# Reading a nanobody's interface with UreE

The starting design is a nanobody that sits against the strands and nearby loops of urease accessory protein UreE, touching it with all three CDRs and part of the framework.

Target sequence: MQRVTSYLPAGTPSSNPIDRVELPHDLRHLRRKLLHLENGEMVMLDLKEPVLFANGDLLVREDGELIEIVAAPEKLFEIKPRNRLHLIELAWHLGNRHLSAQIEEERILILRDHVIRAMLEGLGATVTEVSEPFQPARGAYHAHGGHSHGHDHGHSHGHDHHDHSHD

Starting nanobody: EVQLVESGGGLVQPGGSLRLSCAASGRSISSYSVGWFRQAPGQEREFVALIYWKNGRTDYSDSAKGRFTISRDNAKNTVYLQMNSLKPEDTGVYFCAAFDRRSYNTEYWGQGTQVTVSS

This is the structural model for those sequences.
């Protein structure tokens, strides 16, 4: 079985990958894992530090072959502001609630939550359902696991590691 | 969802043999790549053997090659690990796991079965 001990960030000039693995955002934060690839091969990922892999990142096998990380589409809300100042205000409200968000120049993406949707619509945002890859921004202070003192609103997605430390 | 139950562990003398069974329920085991892993006290879980969902291809760790054989019986919905020429270093809890490539690499783990190799 081939091992993977390094990766190349998406956009790095490289040879074509020979295989790929598709994962949602909550399964792309990895250090050590046996990965089942699309062609039926398996590889042992074994990194020194955890990495939150992005769409198009390339796993480097010890034999030099490349495996593409593909971000799976996820059920999200697309949040459109009226203007740029409104975008900033919406992002502040989401950040104040410690919500994972992908912030873009003209929209924000979040996981679906009906309570949060109601808040955002009450603030004048346009909220629609989309199915797209999710790459949330991480705050400088966010810790993994259950050390947050804030109350989450009961996210509909699973936090697979709420009760566990990282290996 | 698939549920996995390991059995066949026990105490055996060096040079002895054991056959571990991983019985699946809920779904057909033929849809998954299935592996055996082991964990000694104070050690990380390590790979032992794998049987691929396609073509029944197998893969082994260096320590298992030539001594262990993984096999699948689709009619019994069961994966086996035949362990021969057992050594004290093979002592640990043995887990089977099913890997579902179609569900974003979802892993299903059994509870484990103890194997102890000592004189």
């Amino acid at each position: 079985m081939q091992r993977v001990t390094s990766y190349l960030p998406a956009g790095t000039p490289s040879s074509n990958p020979i295989d790929r693995v598709e994962l949602p955002h909550d399964l792309r934060h990895l250090r050590r894992k046996l990965l089942h690839l699309e062609n039926g091969e398996m590889v042992m990922l074994d990194l020194k530090e955890p990495v939150l892999f992005a769409n198009g990142d390339l796993l480097v096998r010890e034999d030099g072959e490349l495996i593409e990380i593909v971000a799976a589409p996820e059920k999200l809300f697309e949040i459109k502001p009226r203007n740029r100042l409104h975008l900033i205000e919406l992002a502040w409200h989401l950040g104040n609630r410690h919500l994972s968000a992908q912030i873009e120049e003209e929209r924000i993406l979040i996981l679906r939550d009906h309570v949060i949707r109601a808040m955002l619509e009450g603030l004048g945002a346009t909220v629609t359902e989309v199915s797209e890859p999710f790459q949330p921004a991480r705050g400088a202070y966010h810790a993994h696991g259950g050390h947050s003192h804030g109350h989450d609103h009961g996210h509909s997605h699973g936090h697979d590691h709420h009760d566990h430390s990282h290996d | 969802e698939v549920q996995l139950v390991e059995s066949g562990g026990g105490l055996v003398q060096p040079g002895g043999s054991l056959r571990l069974s991983c019985a699946a329920s809920g779904r057909s085991i033929s849809s998954y790549s299935v592996g055996w892993f082991r964990q000694a006290p104070g050690q990380e879980r390590e790979f032992v053997a794998l049987i691929y969902w396609k073509n029944g291809r197998t893969d082994y760790s260096d320590s298992a090659k030539g001594r262990f054989t993984i096999s699948r019986d689709n009619a019994k919905n069961t994966v086996y690990l035949q362990m021969n020429s057992l050594k004290p270093e093979d002592t640990g809890v043995y887990f089977c796991a099913a890997f579902d490539r179609r569900s974003y690499n979802t892993e299903y783990w059994g509870q484990g079965t103890q194997v102890t190799v000592s004189s």

Numbering is sequential along each chain and follows no antibody scheme. CDR3 lies along target K33 to E38, CDR2 covers target M1 and G40 to M42, and framework F37 meets target L34. All structures, and all gains or losses in binding, are computed rather than measured. Each trial mutates the baseline, the best design so far.

## Trial 1: S33→I, F99→L, Y104→K

Binder S33 hydrogen-bonds to target H36, F99 rests on target L34 and M42, and Y104 covers target E22 to P24 and A72. What happens when all three change?

The variant underperforms in silico and has no reliable pose. Losing two aromatic rings and a hydroxyl may remove too much support.

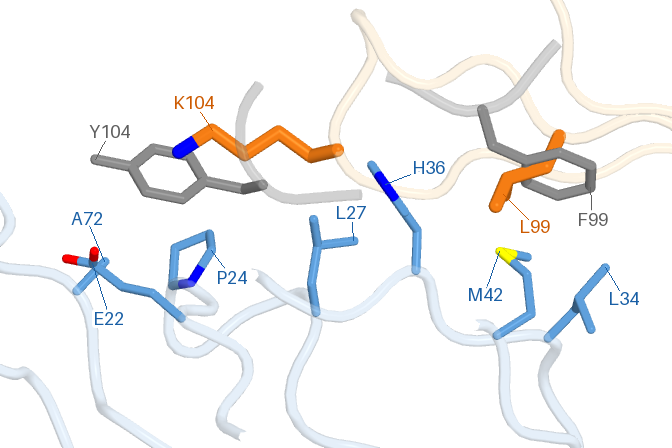
Y104→K and F99→L near target P24, L34 and M42, with old side chains gray, new ones orange and target residues blue. Dashes in these pictures mark polar contacts in a single prediction; only those that persist from model to model count as bonds in the text.

## Trial 2: L50→P, Y52→R, R101→S

L50 touches target M42, Y52 spans target G40 to M42, and R101 meets target H36 and E38, hydrogen-bonding to the latter's backbone. How do these replacements fare?

They underperform in silico, leaving the placement uncertain. Proline may distort the binder's strand, though any of the three could be responsible.

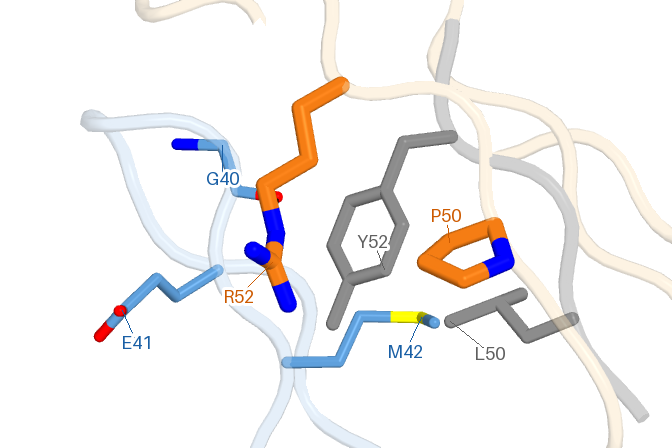
Y52→R and L50→P beside target G40, E41 and M42.

## Trial 3: D59→S, N105→S

D59 hydrogen-bonds to the backbone of target M1. N105 does likewise at target H36 and also touches L35. What do two serines do?

The pair underperforms in silico, with no dependable pose. Serine may fall short of a backbone partner, but the effect cannot be assigned to either site.

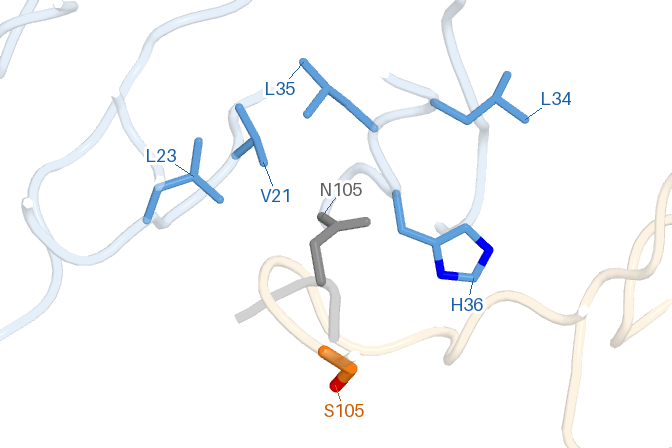
N105→S near target L34, L35 and H36.

## Trial 4: S33→Q, Y52→N, D59→L

S33 bonds to target H36, Y52 lies over target G40 to M42, and D59 holds target M1. Does this rearrangement of polar groups help?

It underperforms in silico, so the starting design remains the baseline. No clear pose emerges, perhaps because leucine cannot make aspartate's hydrogen bond and asparagine covers less surface than tyrosine.

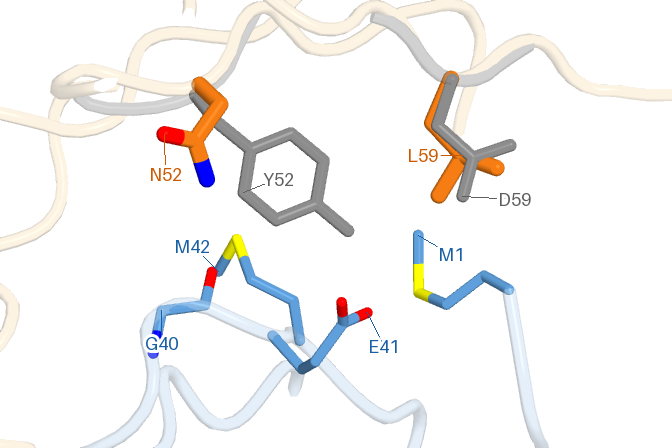
D59→L and Y52→N, overlaid on the earlier pose, near target M1, E41 and M42.

## Trial 5: F99→I, E107→Y

F99 contacts target L34 and M42, while E107 forms a salt bridge with target K33. What follows from trading away that ring and that charge?

The variant outperforms the baseline in silico by a wide margin, and both mutations carry forward. In a shifted pose, I99 touches target L34, H36 and M42, and its backbone hydrogen-bonds to H36. Y107 lies against target K33 and L34, bonding to the L34 backbone, while framework F47 gains target L34 and M44. Together the mutations probably seat the binder better around this hydrophobic patch.

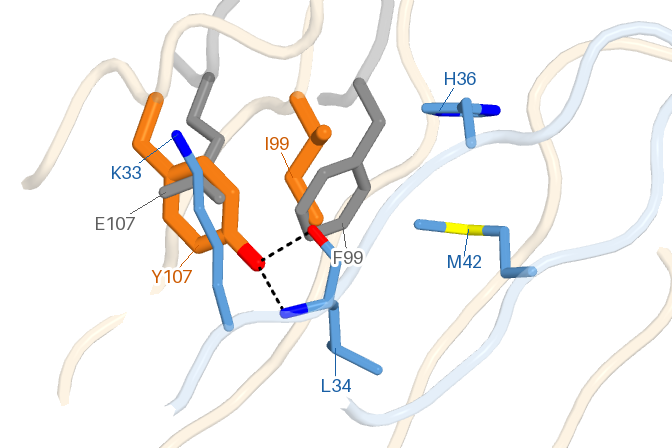
F99→I and E107→Y with target K33, L34, H36 and M42.

## Trial 6: S28→T, I99→H

S28 has no lasting target contact, whereas I99 sits among target L34, H36 and M42. How do threonine and histidine compare?

They underperform heavily in silico, without a trustworthy pose. A polar ring against leucine and methionine is the likelier cause.

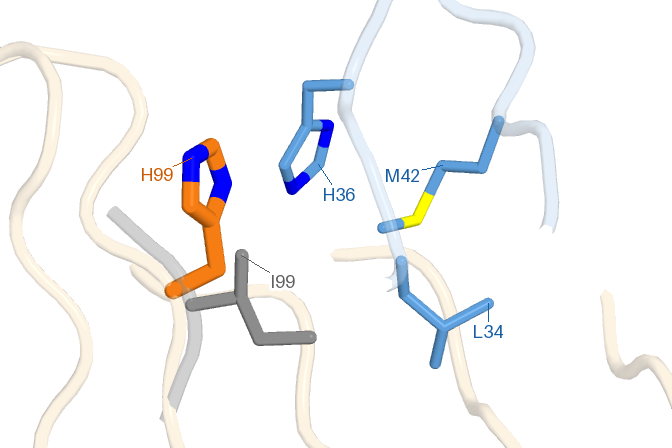
I99→H, overlaid on the earlier pose, among target L34, H36 and M42.

## Trial 7: Y52→W, R102→K

Y52 leans on target E41 and M42, and R102 has no steady partner. Do two conservative mutations matter?

This pair outperforms the baseline in silico and replaces it. W52 keeps the same neighbours, K102 stays free, and the pose shifts, parting I99 from target M42. The larger ring may cover its site better, but the contacts do not clearly explain the gain.

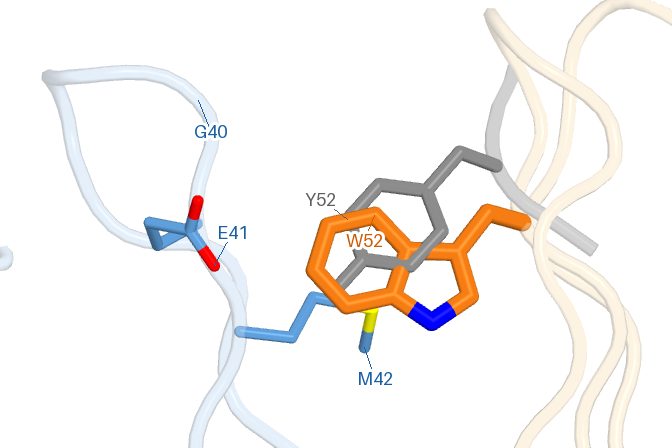
Y52→W beside target G40, E41 and M42.

## Trial 8: W52→Y, W53→R

W52 covers target E41 and M42, while W53 only grazes target H36. What if both tryptophans go?

In silico, the result underperforms. Y52 retains both partners, but R53 finds no stable contact. Reduced aromatic surface could matter in this setting.

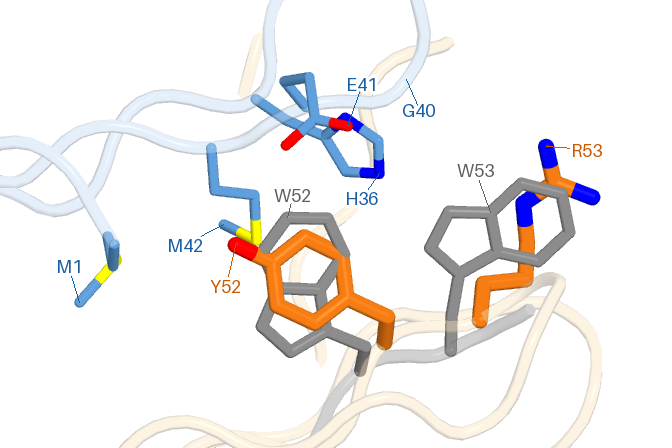
W52→Y and W53→R near target H36, E41 and M42.

## Trial 9: W53→Y, N105→Y

W53 brushes target H36. N105 nestles against target L35 and H36, with hydrogen bonds to K33 and the H36 backbone. Does tyrosine suit these positions?

The variant underperforms badly in silico and cannot be placed with confidence. A bulky ring at 105 probably crowds the target strand.

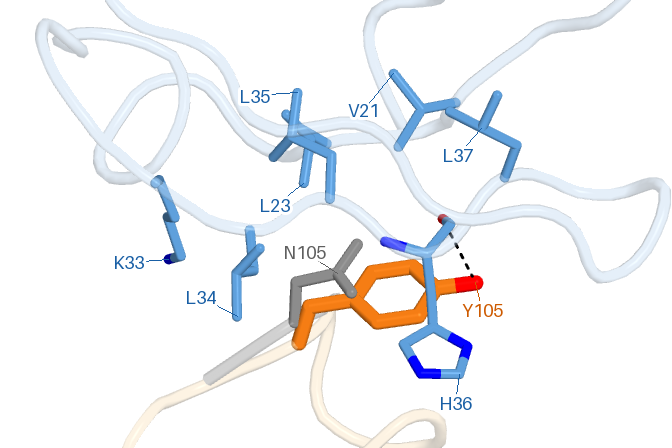
N105→Y beside target K33, L35 and H36.

## Trial 10: I99→E, N105→D

I99 touches target L34 and H36, and N105 bonds along the same strand. What is the effect of two acidic side chains?

They underperform by a large margin in silico, and the pose is unresolved. Burying charges near target L34 and L35 is likely costly.

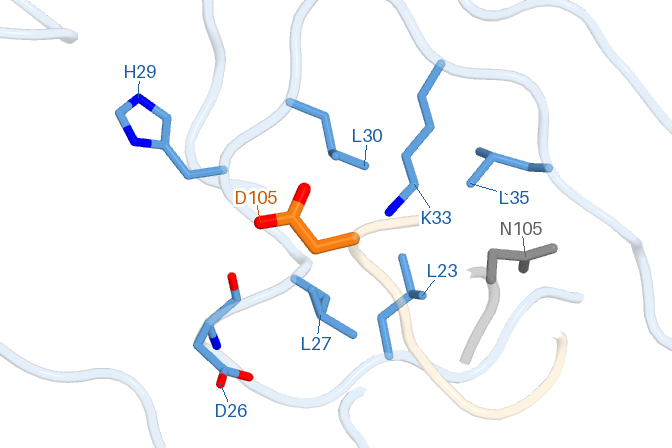
N105→D, overlaid on the earlier pose, near target L23, K33 and L35.

## Trial 11: K54→N, R101→K, N105→S

K54 makes no consistent contact, R101 rests on target H36, and N105 engages target K33, L35 and H36. How do three smaller residues fare?

Together they outperform the baseline in silico, and all are kept. K101 adds hydrogen bonds to the backbone of target L37 and E38, S105 preserves asparagine's hydrogen bonds, and N54 remains free. I99 regains target M42 and its bond to H36, and Y104 reaches target L27, although binder S33 loses its bond to target H36. CDR3 may now follow the strand more closely. Serine at 105 is evidently tolerated here, which casts suspicion on D59→S in trial 3.

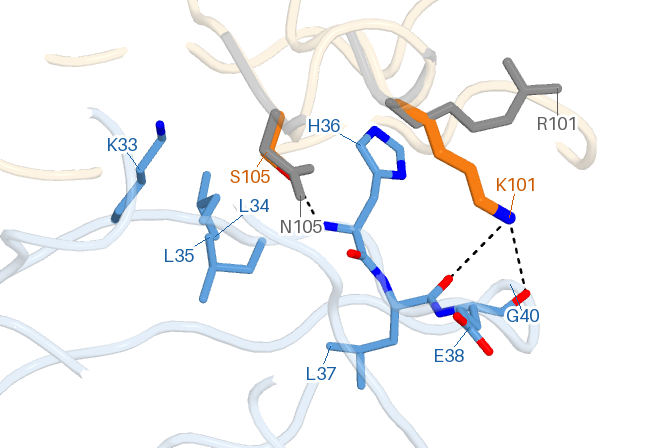
N105→S and R101→K along target K33 to E38.

## Trial 12: W52→Y, W53→R

W52 still covers target E41 and M42, and W53 now rests against target H36. What does this pair of mutations do on the present baseline?

It performs about equally in silico, and the baseline stays. Y52 keeps both partners, R53 skims target H36, and L50 loses target M1 and L34. Given trial 8, the value of the tryptophans seems to depend on the surrounding interface.

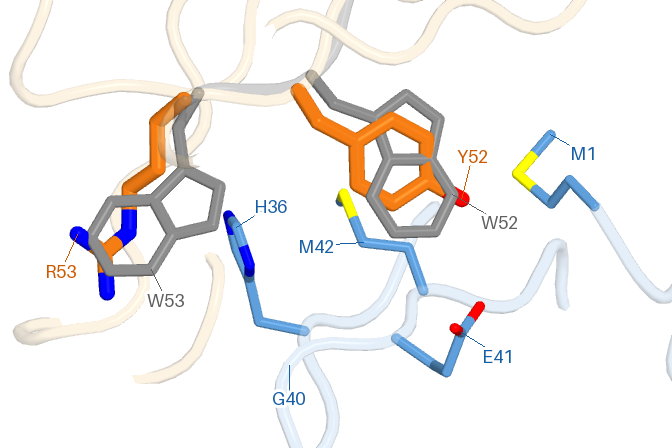
W52→Y and W53→R with target M1, H36, E41 and M42.

## Trial 13: W53→Y, I99→L, D100→E

W53 contacts target H36, which D100 only brushes. I99 meets target L34 and M42 and bonds to H36. Is preserving each residue's chemical class enough?

The variant falls far behind, underperforming in silico with no credible pose. Isoleucine's particular branching may matter, although the accompanying mutations prevent a firm conclusion.

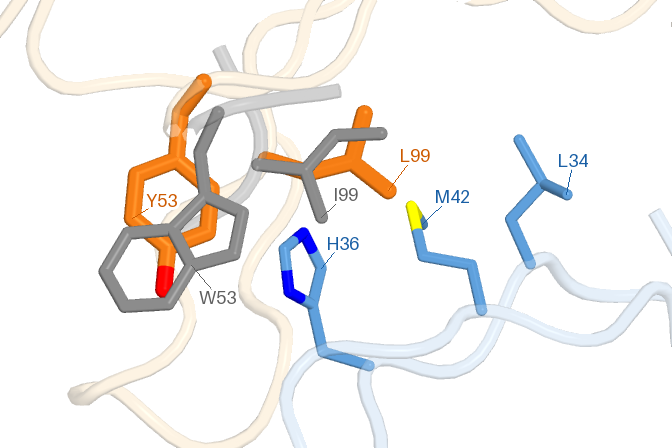
I99→L and W53→Y near target L34, H36 and M42.

## Trial 14: L50→V, I99→T

L50 and I99 share target L34 and M42, and L50 also reaches target M1. Can smaller, branched side chains stand in?

In silico they underperform severely, and no settled pose appears. Shortening one residue and making the other polar probably leaves the hydrophobic patch poorly covered.

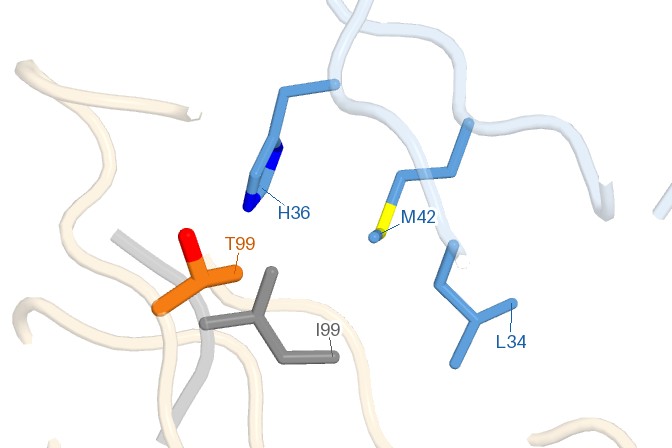
I99→T, overlaid on the earlier pose, beside target L34, H36 and M42.

## Trial 15: W52→Y, K101→R, S105→N

W52 lies on target E41 and M42, while K101 and S105 bond to the target backbone from H36 to E38. What happens when the original residues return?

The reversion underperforms in silico. Y52 touches only target M42, and R101 keeps target H36 but lacks lysine's backbone bonds. N105 retains serine's hydrogen bonds. Binder S33 regains its bond to target H36 as I99 loses its own. This largely mirrors trial 11, suggesting that CDR3's hydrogen bonds contribute.

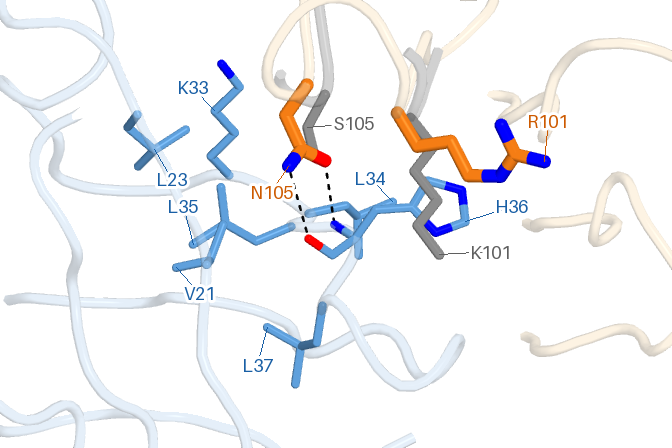
S105→N and K101→R along target K33 to L37.

## Trial 16: D59→L, S105→V

D59 bonds to the backbone of target M1, and S105 to that of target H36 while touching L35. How do nonpolar replacements perform?

They underperform greatly in silico, giving no reliable placement. Neither side chain can hydrogen-bond, so both anchors are probably lost.

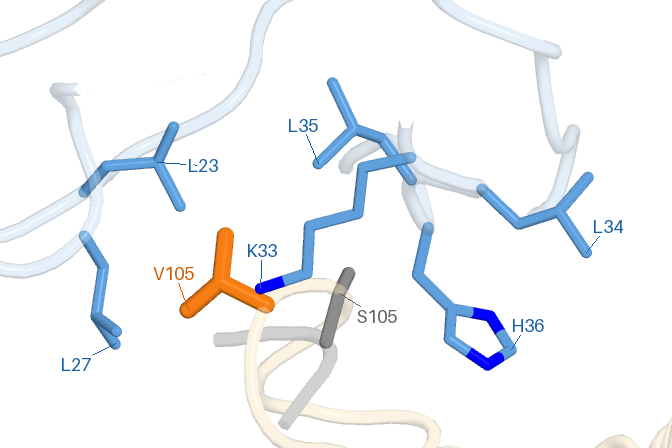
S105→V, overlaid on the earlier pose, near target K33, L35 and H36.

## What this target wants

The best design comes from trial 11 and far outperforms the start in silico. It carries Y52→W, K54→N, F99→I, R101→K, R102→K, N105→S and E107→Y, and its interface is predicted with moderate confidence.

Final nanobody: EVQLVESGGGLVQPGGSLRLSCAASGRSISSYSVGWFRQAPGQEREFVALIWWNNGRTDYSDSAKGRFTISRDNAKNTVYLQMNSLKPEDTGVYFCAAIDKKSYSTYYWGQGTQVTVSS

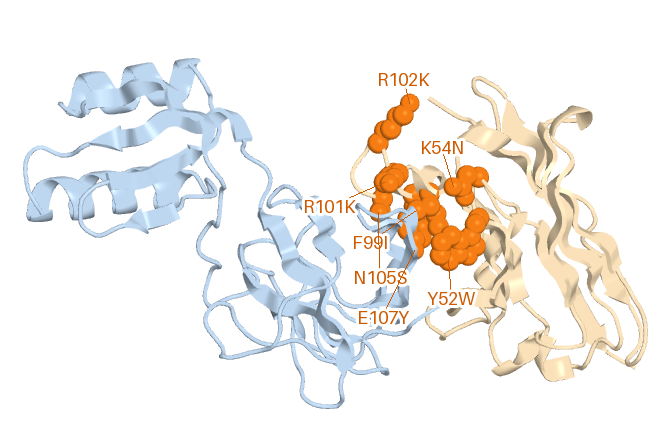
The whole final complex, with UreE pale blue, the nanobody pale orange and side chains that differ from the start as orange spheres.

The predictions favor hydrophobic cover over target L34 and M42, supplied by binder I99, L50, F37 and F47. They also favor hydrogen bonds to the target backbone, from tyrosine at 107, a small polar residue at 105, lysine at 101 and aspartate at 59. Around this core, aromatic Y104 and W52 cover the regions near target P24 and E41, while binder E44 and R57 form salt bridges with target R31 and E41, respectively.

The predictions disfavor polar or charged residues at 99, and possibly even leucine there. Bulky, acidic or nonpolar residues at 105 also look risky, as does replacing L50 or D59. Because every trial combines mutations, these preferences for single positions remain inferences.